# A nanobody against a four helix bundle protein from Alcaligenaceae

Target, a four helix bundle protein from Alcaligenaceae: MALFTELNIYKTAHELSVLCNRYVATMDRNYRGTIGADMRRDCREIIQRIQIANGRFGNERIAHIEELRWAVGQVEVAARICADRRIRALTPRQQADVILLTQSIGKQSTGWKQQTEKALANPVAKAAGSMRN

Starting nanobody, numbered sequentially along the chain: QVQLVESGGGLVQAGGSLRLSCAASGRTFSDYAMAWFRQAPGKEREFVAAVNYSGNTDYADSVKGRFTISRDNAKNTVFLQMNSLKPEDTAVYYCAADPGRRVSTKLVLYDYWGQGTQVTVSS

Structure prediction before any mutation:
Amino acid sequence: MALFTELNIYKTAHELSVLCNRYVATMDRNYRGTIGADMRRDCREIIQRIQIANGRFGNERIAHIEELRWAVGQVEVAARICADRRIRALTPRQQADVILLTQSIGKQSTGWKQQTEKALANPVAKAAGSMRN
Amino acid sequence: QVQLVESGGGLVQAGGSLRLSCAASGRTFSDYAMAWFRQAPGKEREFVAAVNYSGNTDYADSVKGRFTISRDNAKNTVFLQMNSLKPEDTAVYYCAADPGRRVSTKLVLYDYWGQGTQVTVSS
């Protein structure tokens, strides 16, 4: 069983967290303590959900993946708002960098959910290899 | 290391009130939602109420208007004020925590649980 830090979805979420913390640190104070703080919190939740889901199976794993996807959506919406020219808490390039990572996490989480659903629907066949002799 | 300890349970007559407390310790709970669940003998553990750190709440329909969840961030404590208690409220009440920003009624999401406190409501 892989440590959660070895998962590709974790590596992408780590990059997102680093990026968001760097961008939020440079926001005007009015945005840093509000929408920026929410972005940092959601990035932390994404990582926590990955860790928890990695240690769960079946419907419990699926539930945590769904909450992880919700948190990813919140980061994405916040980045779009922050880059609105009426706000300008992020540049268009900064928003694009964030969205690239949130979209990647979204795709990976969908794959992880689908894999978990397949495992639930088709219980693993007996591992005949472990009993060869 | 997260620890949750409930207190305030006891015996009360129907129509009465109780206030449950859940003291949390460990790392900060600033990113955790806190919830109360309850379990009567022979029944499934069921959702009662939840609050996130910023004060957003949700309640089971059976307790809306009678129960109020609140939290004191300075004391790292969550409360459940239970008014107009009924015999069907008799259960062990559990405090639980989930790292999410949004409150959830789903029992499977909560990783951290207290030991429970008994609430008994007599006719």

All structures and binding outcomes here are computed predictions, with no measured affinities behind them.

Variant 1. Ser30Asp + Arg102Val, made in the starting nanobody, is predicted to weaken binding greatly. Arg102, in CDR3, forms a salt bridge with target Glu67 and lies against target Trp70, while Ser30 in CDR1 has no lasting contact. The variant cannot be placed reliably on the target. Valine lacks both the charge and the reach of arginine, a likely cause, though the paired change prevents a firm attribution. The starting design remains the current lead.

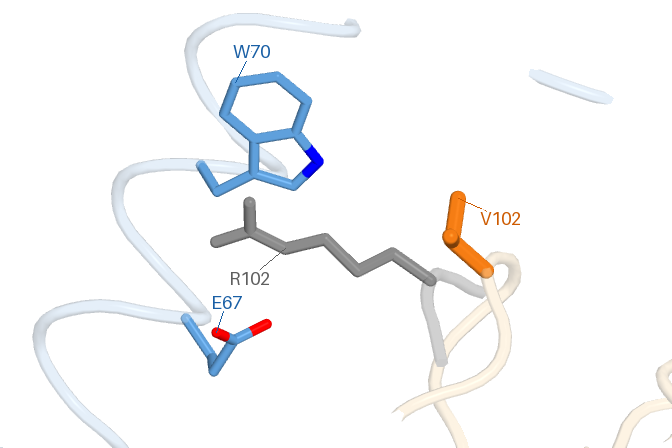
Arg102Val near target Glu67 and Trp70, with the old side chain in gray, the new one in orange and target residues in blue. Only one of the repeated predictions is pictured each time, with dashes for its possible hydrogen bonds; some don't hold up in repeat predictions, and the text doesn't count them.

Variant 2. With Tyr53Asp + Asp98Glu, predicted affinity is essentially unchanged. In CDR2, position 53 trades packing against target Arg41 for a salt bridge to it, and in CDR3 the longer Glu98 preserves the salt bridge to target Arg49. Binder Pro99 gains contact with that same arginine, but binder Arg101 loses packing with target Asp42 and a backbone hydrogen bond with target Glu45. Gains and losses may cancel, and neither mutation is kept.

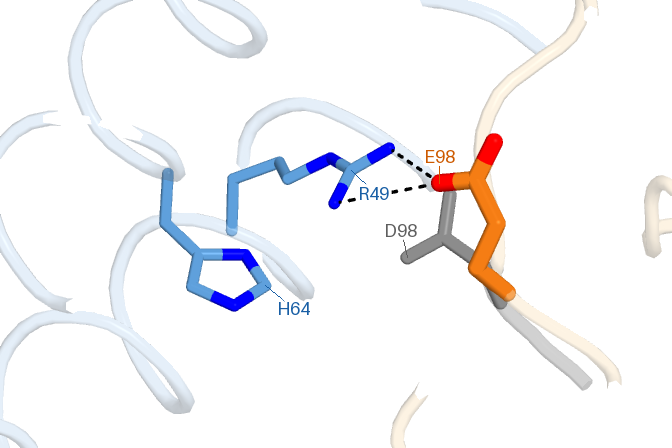
Asp98Glu with target Arg49 and His64.

Variant 3. The calculation disfavors Ser104Leu + Leu107Glu, both in CDR3. Neither original residue has a persistent contact. Leu104 now rests against target Glu67, Glu107 finds no partner, and binder Val108 gains a backbone hydrogen bond with target His64. Covering a carboxylate with a nonpolar side chain can be costly, but the contacts give no clear explanation. The pair is dropped.

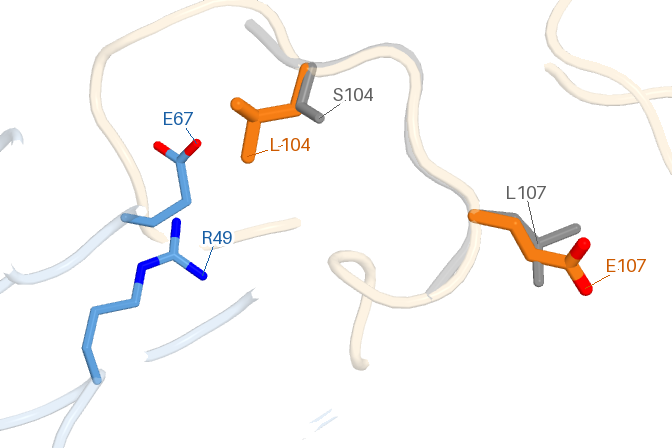
Ser104Leu + Leu107Glu with target Arg49 and Glu67.

Variant 4. Asp31Arg + Pro99Tyr leaves predicted binding about where it was. Asp31 in CDR1 lies against target Arg41 and forms a salt bridge with target Arg44; Arg31 touches Arg44 but brings like charges together. In CDR3, Tyr99 exchanges proline's contact with target Ile52 for packing against target Glu45 and Gln48 and a backbone hydrogen bond with target Arg49. The larger ring may offset the repulsion. The current lead stands.

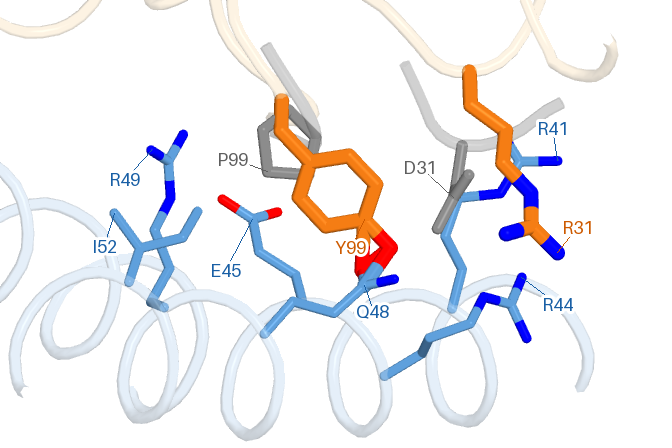
Asp31Arg + Pro99Tyr with target Arg41, Arg44, Glu45, Gln48, Arg49 and Ile52.

Variant 5. Ser104Arg is predicted to impair binding. Where serine has no regular partner, arginine lies along target Glu67 and forms a salt bridge with it. Binder Val108 again gains its backbone hydrogen bond with target His64, but binder Arg101 loses contact with target Trp70. In this background, fitting the new arginine may cost the loop more than the charge pair returns. It is not carried forward.

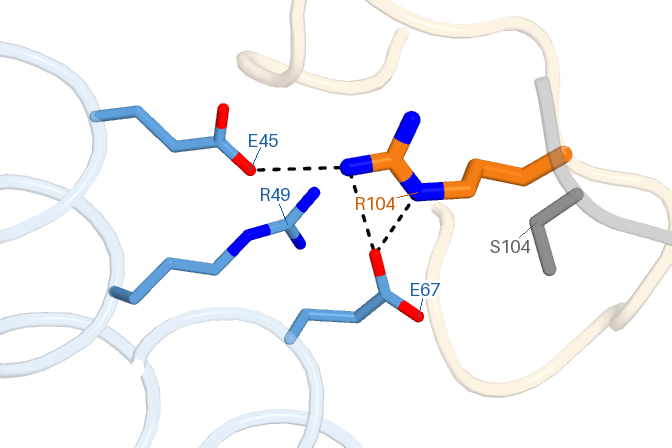
Ser104Arg with target Glu45, Arg49 and Glu67.

Variant 6. Predicted affinity decreases sharply with Asp98Ser + Val108Glu. Serine cannot keep the salt bridge from Asp98 to target Arg49, and glutamate puts a charge where valine, in CDR3, grazes target Glu60, Ala63 and His64. No dependable binding pose emerges. Repulsion from target Glu60 is plausible, but this variant cannot separate the two mutations, and both are discarded.

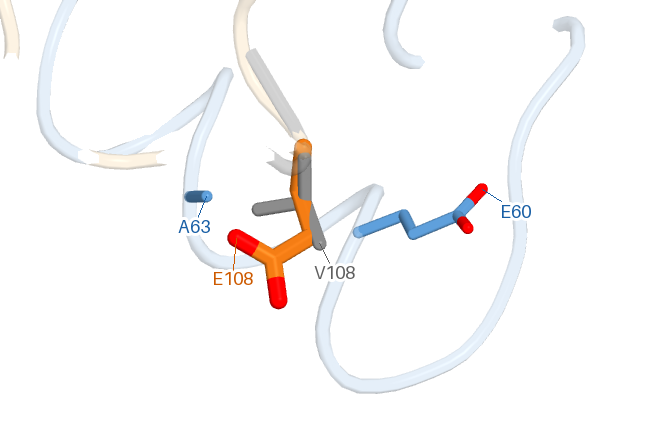
Val108Glu laid onto the earlier design's pose, with target Glu60 and Ala63.

Variant 7. Asp111Gln, in CDR3, is predicted to improve binding. Aspartate lies against target Ile52 and forms a salt bridge with Arg56 in a target loop; glutamine keeps only the Ile52 contact. An exposed salt bridge often contributes little, and a neutral side chain may sit more comfortably beside isoleucine, although the contacts alone do not explain the gain. This variant becomes the current lead.

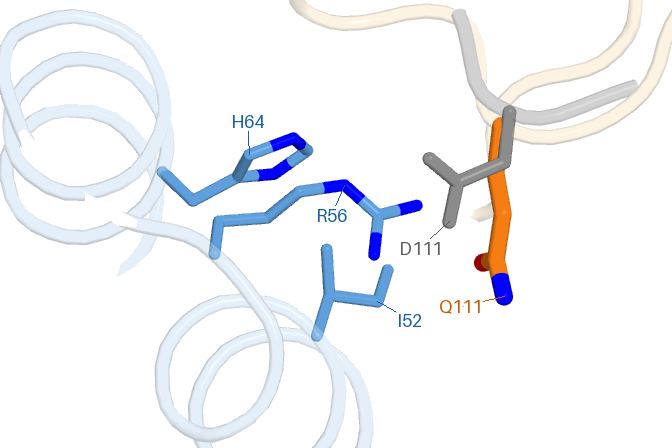
Asp111Gln with target Ile52, Arg56 and His64.

Variant 8. Against that lead, Asp98Glu + Gln111Tyr decreases predicted affinity. Glu98 retains the salt bridge to target Arg49, and Tyr111 covers target Arg56 as well as Ile52. Binder Asp31 gains a salt bridge with target Arg41, and binder Pro99 gains packing and a backbone hydrogen bond with target Arg49. However, binder Arg101 leaves target Trp70. Since Asp98Glu is tolerated in variant 2, the bulky tyrosine is a suspect, though an unproven one. Asp98 and Gln111 stay.

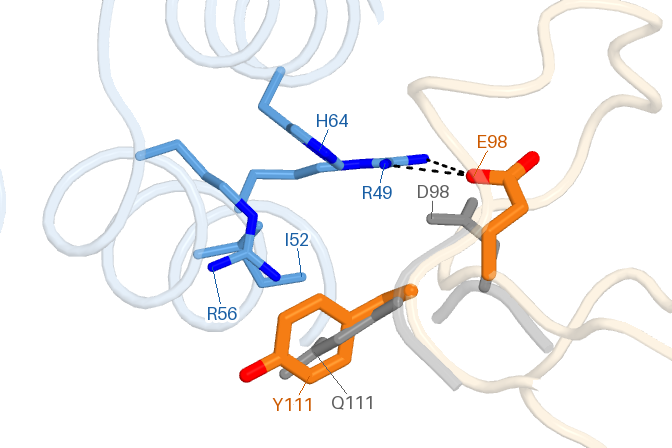
Asp98Glu + Gln111Tyr with target Arg49, Ile52, Arg56 and His64.

Variant 9. Tyr53Val + Arg102Gly is strongly disfavored by the calculation, which finds no trustworthy pose. Valine removes the ring that lies against target Arg41, and glycine removes the whole side chain that engages target Glu67 and Trp70. As in variant 1, suspicion falls on the loss of Arg102, again without being isolated. The current lead is retained.

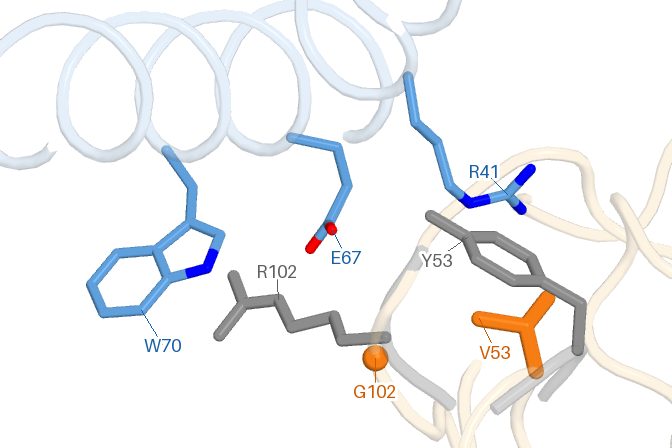
Tyr53Val + Arg102Gly with target Arg41, Glu67 and Trp70.

Variant 10. Arg102Tyr alone causes a large decrease in predicted affinity. Tyrosine still lies against target Trp70 and adds a hydrogen bond to target Gln74, but the salt bridge to target Glu67 is gone. Neighboring binder Arg101 loses its Trp70 contact and pairs with target Asp38. This single mutation isolates position 102 and suggests that aromatic packing cannot replace the positive charge. Arg102 stays.

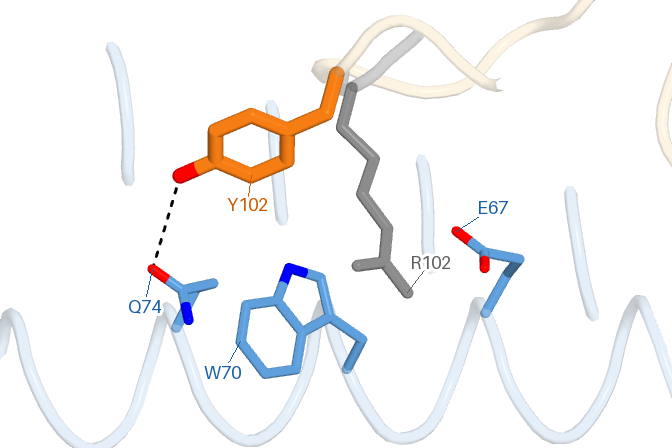
Arg102Tyr with target Glu67, Trp70 and Gln74.

Variant 11. Predicted affinity increases with Tyr32Arg + Asp98Ser. Position 32, in CDR1, only brushes target Gln48 before and after. Ser98 replaces the salt bridge to target Arg49 with a hydrogen bond, while binder Pro99 gains packing and binder Leu109 a backbone hydrogen bond with that arginine. Binder Arg101 gives up packing with target Asp42 and its backbone bond with target Glu45. The small serine may let CDR3 settle around Arg49, but the credit belongs to the pair, which enters the current lead. Serine's acceptability here also points toward Val108Glu as the problem in variant 6.

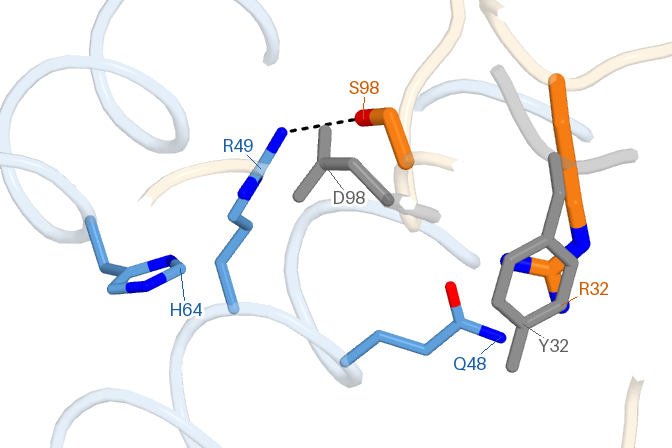
Tyr32Arg + Asp98Ser with target Gln48, Arg49 and His64.

Variant 12. Asp31Pro + Arg102Ile is predicted to impair binding severely, and the model cannot dock it with confidence. Proline cannot reproduce the salt bridge from Asp31 to target Arg44 and may distort CDR1. Isoleucine offers nonpolar surface to target Trp70 but no charge for target Glu67, consistent with the other replacements of Arg102. Neither mutation is adopted.

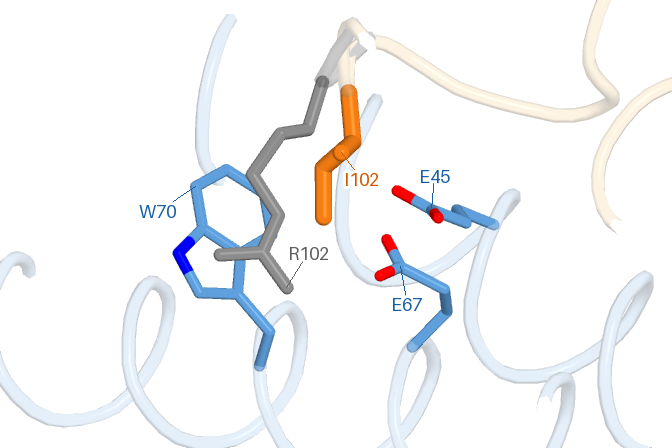
Arg102Ile laid onto the earlier design's pose, with target Glu45, Glu67 and Trp70.

Variant 13. For Arg32Gln + Val108Arg, predicted affinity decreases steeply, with no reliable pose. Arg32 has only a glancing contact with target Gln48, whereas Val108 in the current lead sits against target Glu60 and makes a backbone hydrogen bond with target His64. Both charge signs have now fared badly at position 108, so a long, charged side chain may simply not fit, though each comes with a second mutation. The lead is unchanged.

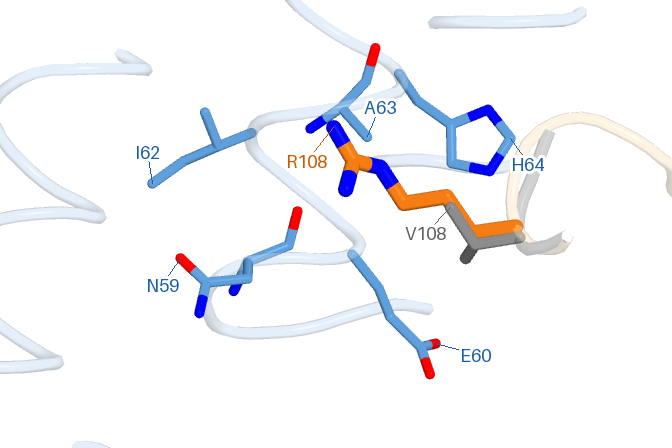
Val108Arg laid onto the earlier design's pose, with target Asn59, Glu60, Ile62, Ala63 and His64.

Variant 14. Tyr53Leu + Gly100Ser is predicted to weaken binding substantially, and the placement of the nanobody becomes uncertain. In the current lead, Tyr53 only skims target Arg41, and Gly100 in CDR3 lightly touches target Glu45 and Arg49. Such faint contacts do not explain the loss. Glycine may permit a backbone shape or close approach that serine hinders, but the leucine could also contribute. Both are set aside.

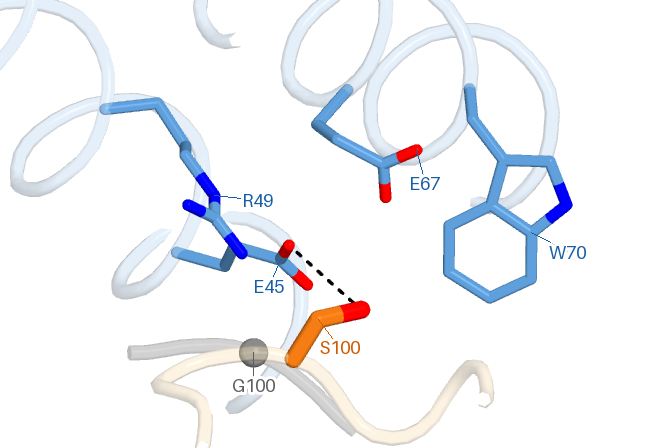
Gly100Ser with target Glu45, Arg49, Glu67 and Trp70.

Variant 15. The calculation is indifferent to Tyr53Phe. Removing the hydroxyl ends the slight contact with target Arg41, and phenylalanine finds no other consistent partner. The hydroxyl therefore seems to contribute little in this background. The current lead keeps Tyr53.

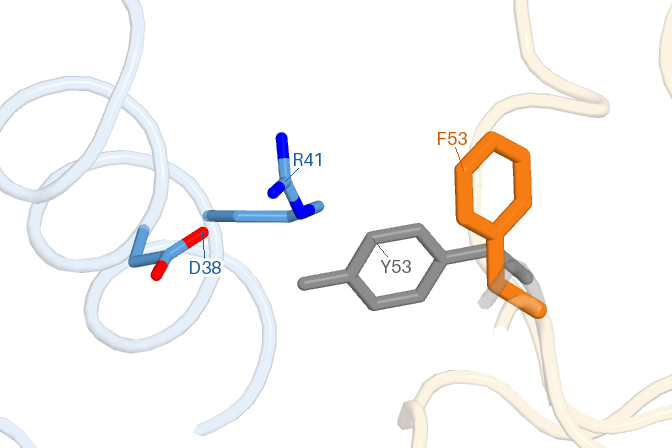
Tyr53Phe with target Asp38 and Arg41.

Variant 16. Ser98Glu + Pro99Asp is heavily disfavored by the calculation. Glu98 restores a salt bridge to target Arg49 but also approaches the like charge of target Glu67. Pro99 lies against target Gln48, Arg49 and Ile52, whereas Asp99 merely grazes Arg49. Binder Arg101 gains contact with target Arg41, but the backbone hydrogen bonds from binder Val108 and Leu109 to target His64 and Arg49 disappear. Lost packing and added negative charge probably unsettle CDR3 together, and the pair is not kept.

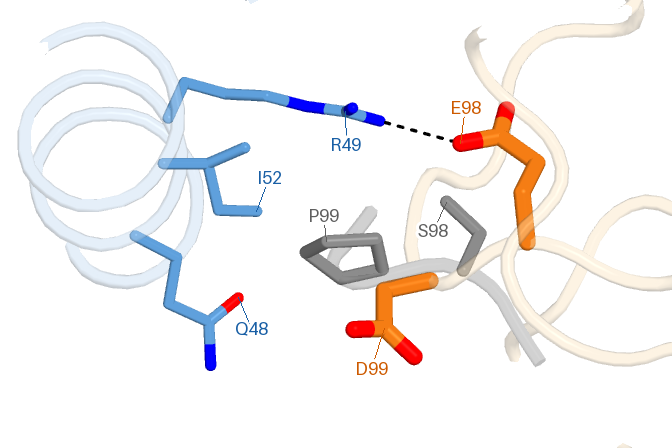
Ser98Glu + Pro99Asp with target Gln48, Arg49 and Ile52.

Variant 17. Ser54Arg + Ser104Arg is predicted to strengthen binding. Neither serine has a stable contact. Arg54 in CDR2 just reaches target Asp38, and Arg104 lies along target Glu67 and forms a salt bridge with it. Binder Thr28 and Tyr53 gain packing with target Arg44 and Asp38 respectively, while binder Pro99 and Leu109 lose contact with target Ile52 and His64. Ser104Arg alone is disfavored in variant 5, so the gain may depend on Arg54, on the mutations adopted since, or on both. This variant becomes the current lead.

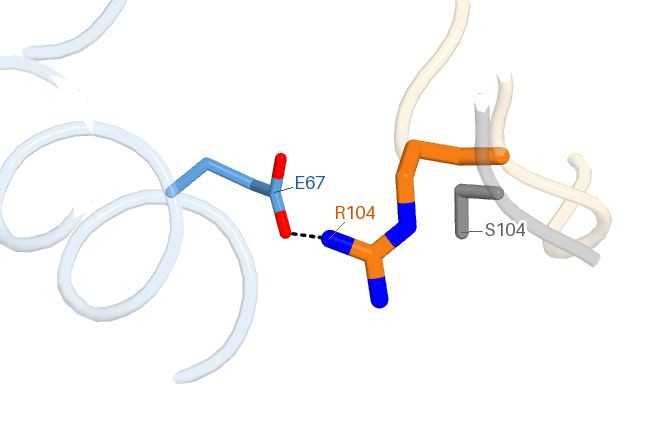
Ser104Arg with target Glu67.

Variant 17 is the best design overall. It carries Tyr32Arg + Ser54Arg + Asp98Ser + Ser104Arg + Asp111Gln, has a confidently modelled interface, and is predicted to bind far better than the starting nanobody.

Final sequence: QVQLVESGGGLVQAGGSLRLSCAASGRTFSDRAMAWFRQAPGKEREFVAAVNYRGNTDYADSVKGRFTISRDNAKNTVFLQMNSLKPEDTAVYYCAASPGRRVRTKLVLYQYWGQGTQVTVSS

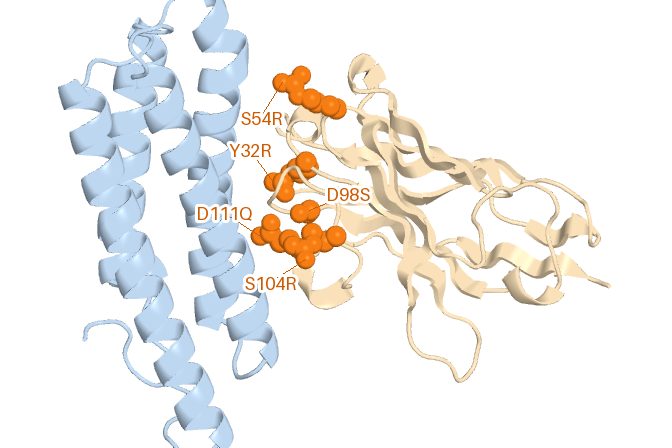
The whole final complex, with the target in pale blue, the nanobody in pale orange and side chains that differ from the start as orange spheres.

Against this target, the predictions most clearly favor arginine at binder position 102, pairing with target Glu67 and lying against target Trp70. Every variant that replaces it fares far worse. Binder Arg104 can join it at Glu67, though this is favored only in the final combination. Binder Arg101 supplies positive charge to target Asp38 and Asp42, while binder Asp31 supplies negative charge to target Arg41 and Arg44, with Thr28 and Tyr53 packing nearby.

Along target Gln48, Arg49 and Ile52, the favored binder residues are uncharged: Ser98, Pro99 and Gln111. Binder Val108 and Leu109 provide nonpolar packing against target Glu60, Ala63 and Glu67, along with backbone hydrogen bonds to target His64 and Arg49.

The predictions argue against removing Arg102 and, less firmly because the mutations come in pairs, against charge at binder position 108, adjacent acids at 98 and 99, a bulky ring at 111, or replacing Gly100. They also show that a new salt bridge need not improve predicted affinity, so each one is best judged together with what happens to the rest of the loop.